User: How can a small helical binder grip a surface where greasy leucines and a methionine sit among charged and amide side chains? The target is a Streptococcus HTH marR-type domain-containing protein.

Target sequence: MFEEWLAMHQKHEQIKMKLENFFLKQGVNLNTYTVCYILKDQPNLELRVTELSQKLGLSTSATSRLATKMEAETGFVRREICEEDNRALYIVLTAEGKQFLEEGELKVHELLAHQDL

Starting 86-residue minibinder: GPSEEDLDDLLRYGETYARNSPGMDSPSTTIQIMVSLAVDAGFSEAEATREVRAALRGYDEDDDDEDELPRRAYDALVRLVERRRR

A model of the two together, with the target as the first chain:
């Protein structure tokens, strides 16, 4: 029971390290890809920053900083304030973010296929 | 040992992590990522681990900024590279 949990945890950390190294060599981090991946499945390709942070397992502050850098440096997302939703901040996937997902799809699939998931 | 290109790449990849990862990873995960980058560049795992762990000594999640963790880890990579270039 605990030994099996520990093995899963160690495997998760190993896979995360491989994915992170792959994306760092492209000038972004793993969470940049993950944000784009999550948003592609959402209605209107968007989420509140608070909802996005929950899906990422990050604080809202860390998520907001990542989204700001992504918008400024990559253009993979846009930040929008929705007046109808009590001025909530939304993170919206752009065409550039979709392109980034498509370019990474085969390599991410190959990396994960070797990990016995 | 690492070539000049390997050293330049290590610093570029490490800087990318430090810029983009505040608040995202535990100290343990940060060490693993930075050590992996250094090993890819040609440093021994033991040397890289020692340097990165030393840089994170005394880091306190309650007292230190989220930026501090990846910044210290990046500074360890800079020290590894500077030592190799001397």

Model: It has to cover the nonpolar patches while giving partners to the polar groups it buries. All structures and binding outcomes here are computed, not measured.

User: Evaluate Y13R. The binder's Y13, in helix 1, rests against target L24 and K25.

Model: It probably underperforms the starting design. Arginine reaches the same residues but brings positive charge near K25, and binder D40 loses its salt bridge to that lysine. Repulsion is a likely cause.

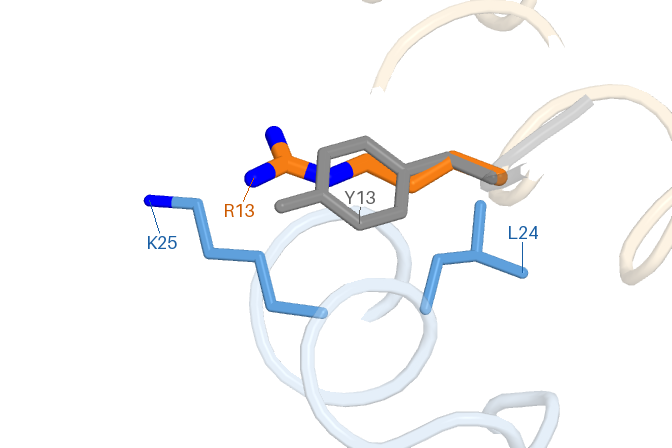
Y13R beside target L24 and K25, with the old side chain gray, the new one orange and target residues blue. Each close-up shows one of several predicted models, with close polar atoms joined by dashes; a bond that most other predictions lack is treated as absent in the text.

User: Would M24Y with I33K be preferred? Binder loop residue M24 touches target N31, L58 and L66, and I33, in helix 2, lies against target E20.

Model: No, the start is predicted to bind far better. The candidate finds no reliable pose, so neither swap can be singled out.

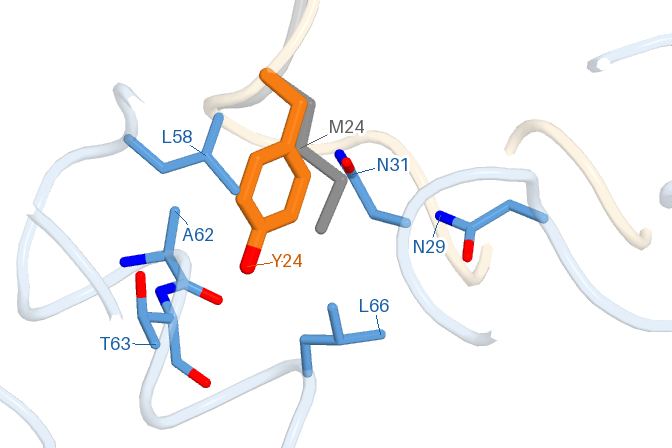
M24Y laid onto the earlier pose, near target N31, L58 and L66.

User: How is binding affected by Y13R plus E66P? Besides replacing that tyrosine, this removes the binder's helix 4 salt bridge to target R65.

Model: Very negatively, by prediction. Arginine still meets target L24 and K25, the binder's D40 bridge goes again, and proline makes no lasting contact. Since Y13R alone costs less, proline probably adds harm, through lost charge or a disturbed helix.

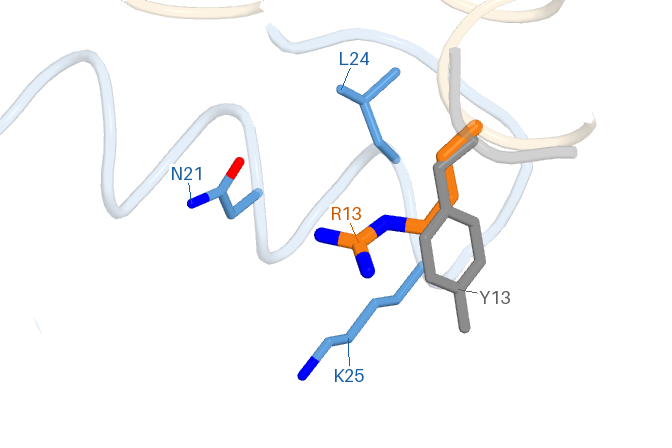
Y13R near target N21, L24 and K25.

User: Explain whether G23K gains or loses affinity. This binder loop glycine only grazes target L58, A62 and R65.

Model: It loses much of its predicted affinity. Lysine merely brushes L58. Despite new contacts elsewhere, binder P22 loses its backbone hydrogen bond to target R65, and binder M24 leaves target L66. The loop may need glycine's small size or flexibility.

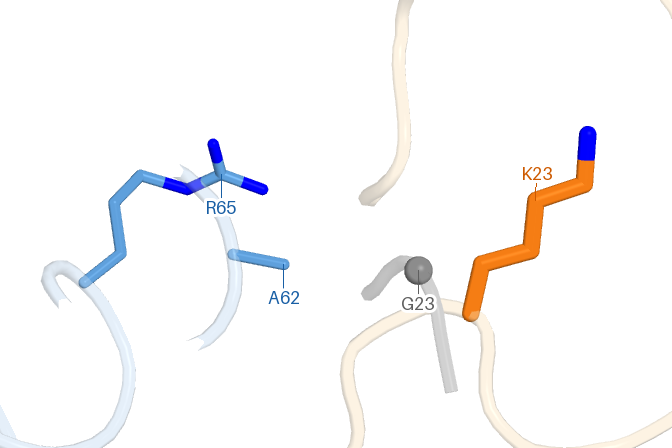
G23K beside target A62 and R65.

User: Evaluate M24E with D40E. The binder's methionine touches target N31, L58 and L66, and its helix 2 aspartate pairs with target K25.

Model: It probably underperforms the start. Binder E40 keeps the bridge, while E24 lies against target L58 and A62, away from N31 and L66. Charge in that partly greasy spot may be costly, though the swaps aren't separated.

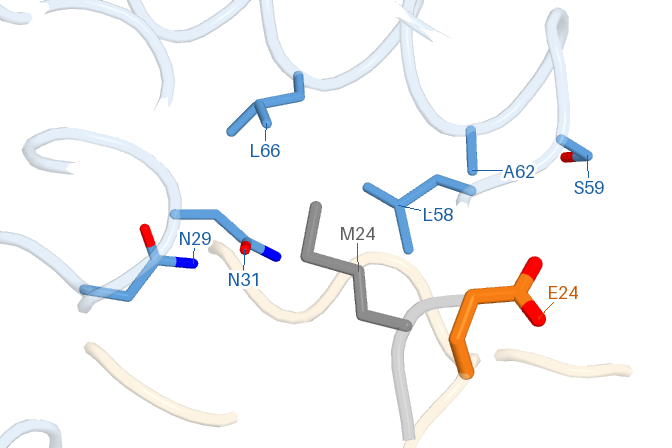
M24E among target N31, L58, A62 and L66.

User: Would T29S be preferred? The binder's T29, in helix 2, hydrogen-bonds to target E13.

Model: Yes, it is predicted to bind better, and becomes the current lead. Serine only skims target E13 and K16, so the contacts don't explain the gain.

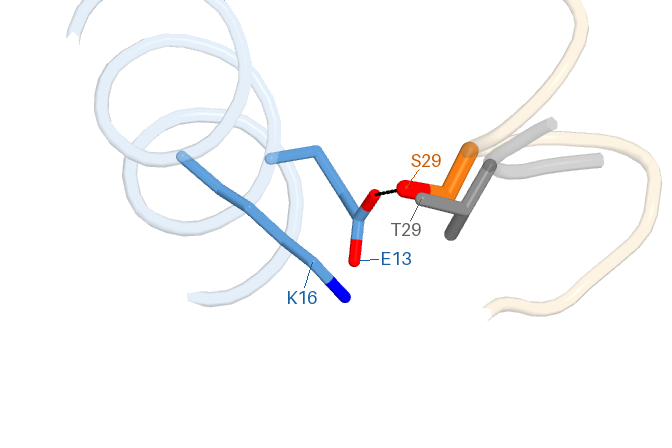
T29S near target E13 and K16.

User: How does M24Y alone affect the current lead, replacing the methionine against target N31, L58 and L66?

Model: The predicted effect is strongly negative. Tyrosine keeps those contacts and adds a hydrogen bond to the backbone of target A62. Its rigid ring may fit poorly, but the contacts show no obvious cause.

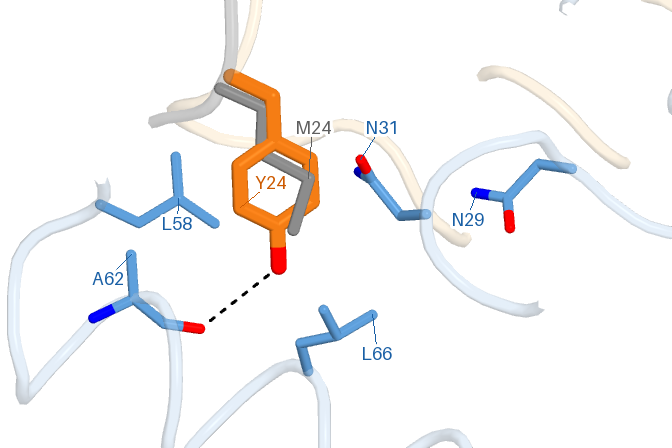
M24Y among target N31, L58, A62 and L66.

User: Does Y13R gain or lose affinity now that serine is in place? The tyrosine it replaces lies over target L24 and K25.

Model: It loses predicted affinity. Arginine again crowds K25 with like charge, and binder L37 slips off target N21. A neutral ring seems to suit this patch better.

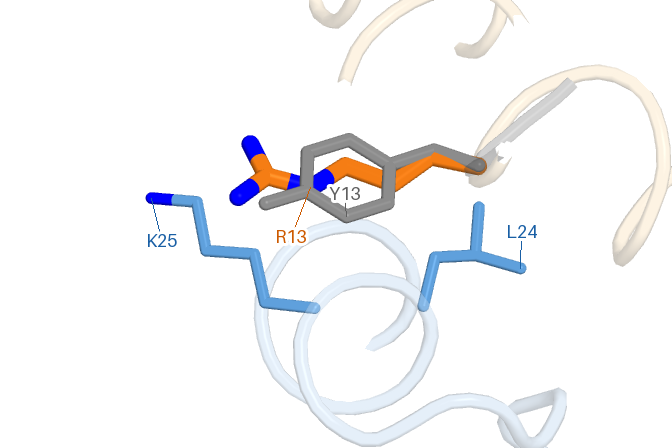
Y13R next to target L24 and K25.

User: Evaluate S36A with E66Q. Binder S36, in helix 2, touches target M17 and hydrogen-bonds to N21, while binder E66 pairs with target R65.

Model: It probably falls far short of the current lead. Alanine keeps M17 but cannot bond to N21, and glutamine offers R65 only a neutral hydrogen bond. Binder M24 also leaves target L66. Either swap could be responsible.

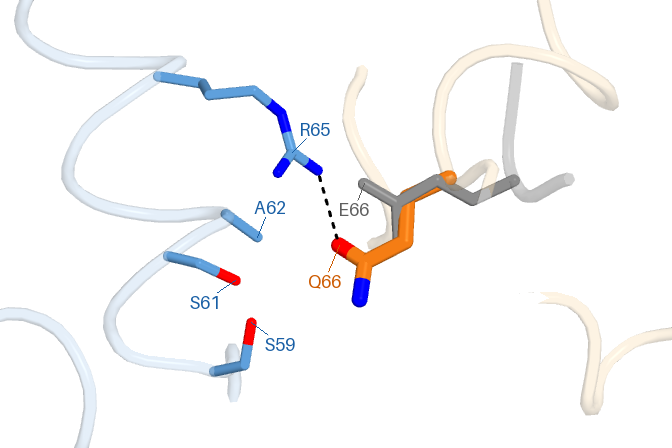
E66Q near target S61, A62 and R65.

User: Would E66V alone be preferred, in place of the glutamate bridging to target R65?

Model: No, the current lead is expected to bind far better. Valine hardly reaches R65, which suggests that this arginine needs an acidic partner.

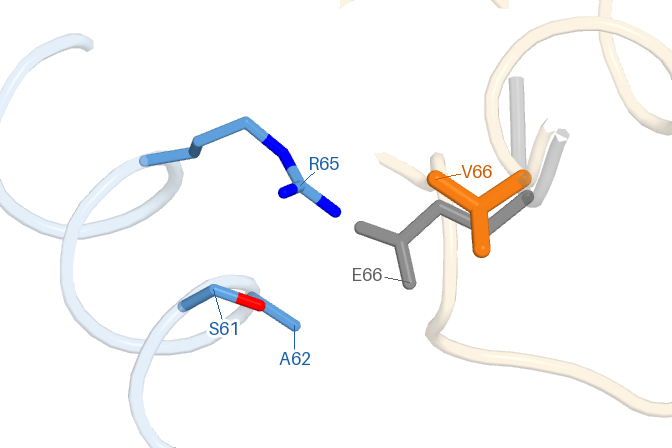
E66V beside target S61, A62 and R65.

User: How is binding affected by M24L with L37A? Binder M24 meets target N31, L58 and L66, and L37, in helix 2, covers target N21 and L24.

Model: The modelled effect is severely negative, with no dependable pose. Branching in the loop or lost nonpolar cover on helix 2 could each contribute.

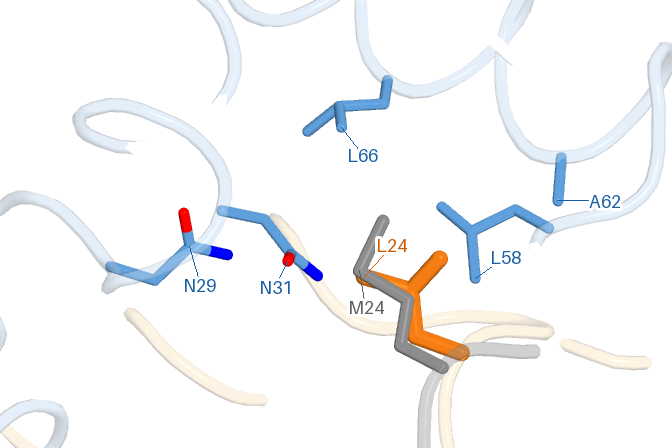
M24L near target N31, L58 and L66.

User: Does I33F with L37R gain or lose affinity? Binder I33 leans on target E20, and L37 on target N21 and L24.

Model: It loses heavily in predicted affinity, and its placement is uncertain. Both side chains grow and one gains charge, perhaps preventing helix 2 from seating.

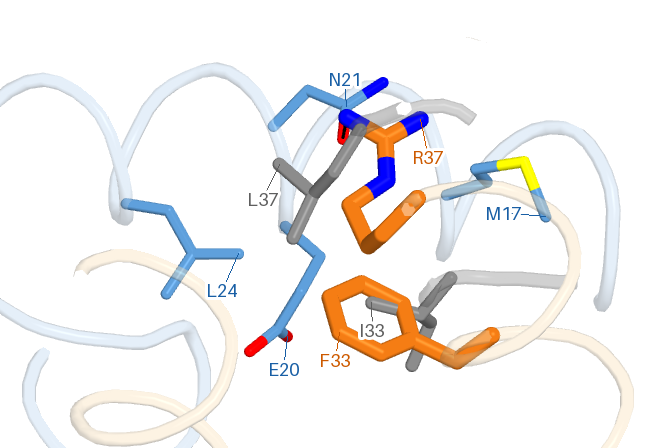
I33F and L37R near target M17, E20, N21 and L24.

User: Evaluate D40K, which replaces the binder's partner for target K25.

Model: It probably matches the current lead, which stays. The new lysine touches target N21 and sits near K25's like charge. Binder Y17 gains target E20, while binder L37 loses N21. The original salt bridge appears dispensable.

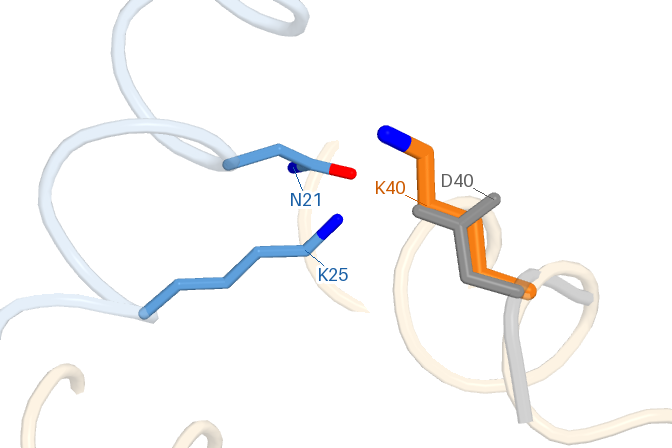
D40K beside target N21 and K25.

User: Would T16N with S29H be preferred? Binder T16, in helix 1, nestles against target L24, G27 and V28, and S29 skims target E13 and K16.

Model: No, predictions strongly favor the current lead. Asparagine hydrogen-bonds to the backbone of L24 and V28, and histidine makes only glancing contact. Binder Y13 loses target L24, and binder N20 stops resting on target N29. Looser helix 1 packing may be the cost, though neither swap is isolated.

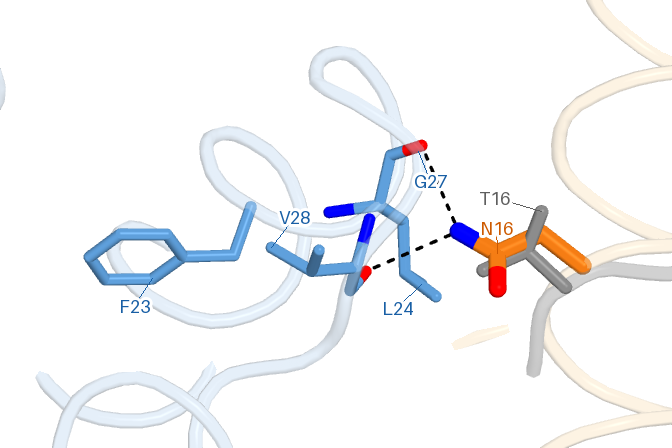
T16N near target F23, L24, G27 and V28.

User: How is binding affected by T16Y alone, at that same spot against target L24, G27 and V28?

Model: Very negatively, the predictions say. Tyrosine keeps those neighbors and reaches target N29, but binder N20 again loses its packing there. The niche seems to fit threonine's compact shape.

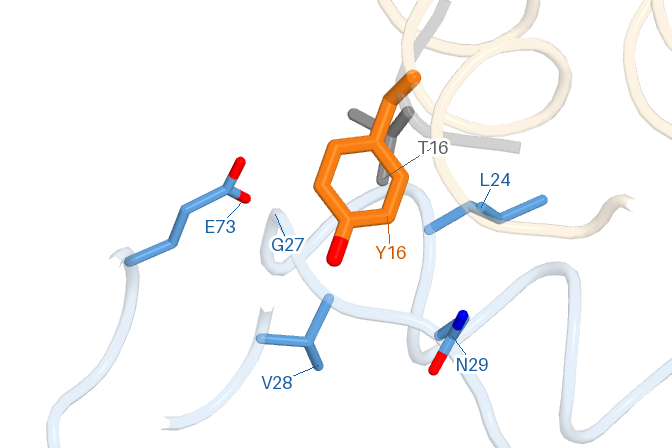
T16Y among target L24, G27, V28 and N29.

User: Does D40L with E66R gain or lose affinity? These binder acids pair with target K25 and R65, respectively.

Model: Neither; predicted affinity is roughly conserved, and the lead is unchanged. Leucine touches target N21, and arginine has no stable contact. Binder D67 now bridges to R65, which may compensate for the missing glutamate.

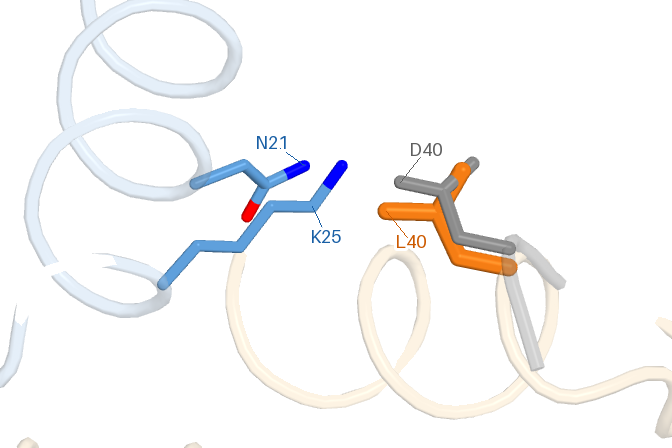
D40L beside target N21 and K25.

User: Evaluate M24Q with L56V. Binder M24 touches target N31, L58 and L66, while L56, in helix 3, has no lasting target contact.

Model: It probably outperforms the current lead, and takes its place. Glutamine hydrogen-bonds to target N29 and N31 while retaining L58. Binder Y17 gains target E20, and binder D67 bridges to target R65. A slender, neutral amide plausibly suits this mixed pocket, but valine, though it makes no steady contact, could contribute too.

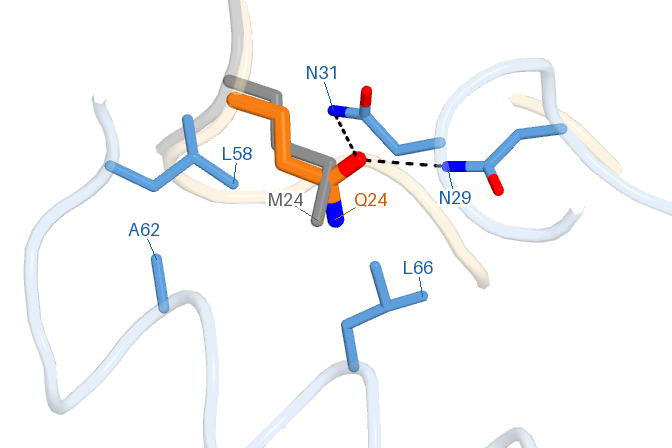
M24Q among target N29, N31, L58 and L66.

User: Which design is best overall, and what does this target want?

Model: The best carries T29S, M24Q and L56V, and is predicted to bind far better than the start, with a confidently modelled interface: GPSEEDLDDLLRYGETYARNSPGQDSPSSTIQIMVSLAVDAGFSEAEATREVRAAVRGYDEDDDDEDELPRRAYDALVRLVERRRR

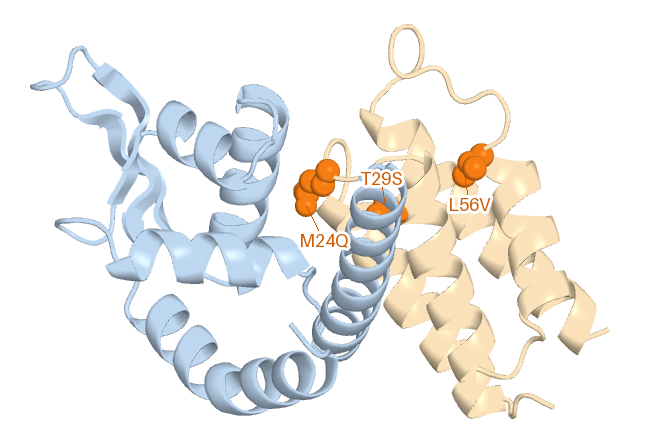
The final complex, target pale blue and binder pale orange, with side chains changed from the start as orange spheres.

The predictions favor covering target L24 with the binder's aromatic Y13 and Y17, compact T16 and aliphatic L37. Along helix 2, they favor serine at 29, which hydrogen-bonds to target E13 in the final model. I33 and S36 seem worth keeping against target E20, M17 and N21, although they, like L37, are only changed in pairs.

In the binder's loop, they favor glycine at 23 and, alongside V56, glutamine at 24 for target N29 and N31. Target R65 appears to want an acid at binder position 66 or 67, and the final design supplies both. Binder R19 and D25 keep their salt bridges to target E73 and K16, but their importance is untested. Position 40 tolerates even a charge reversal.

The predictions argue against arginine at binder position 13, tyrosine at 16 or 24, lysine at 23, and leaving target R65 without an acidic partner.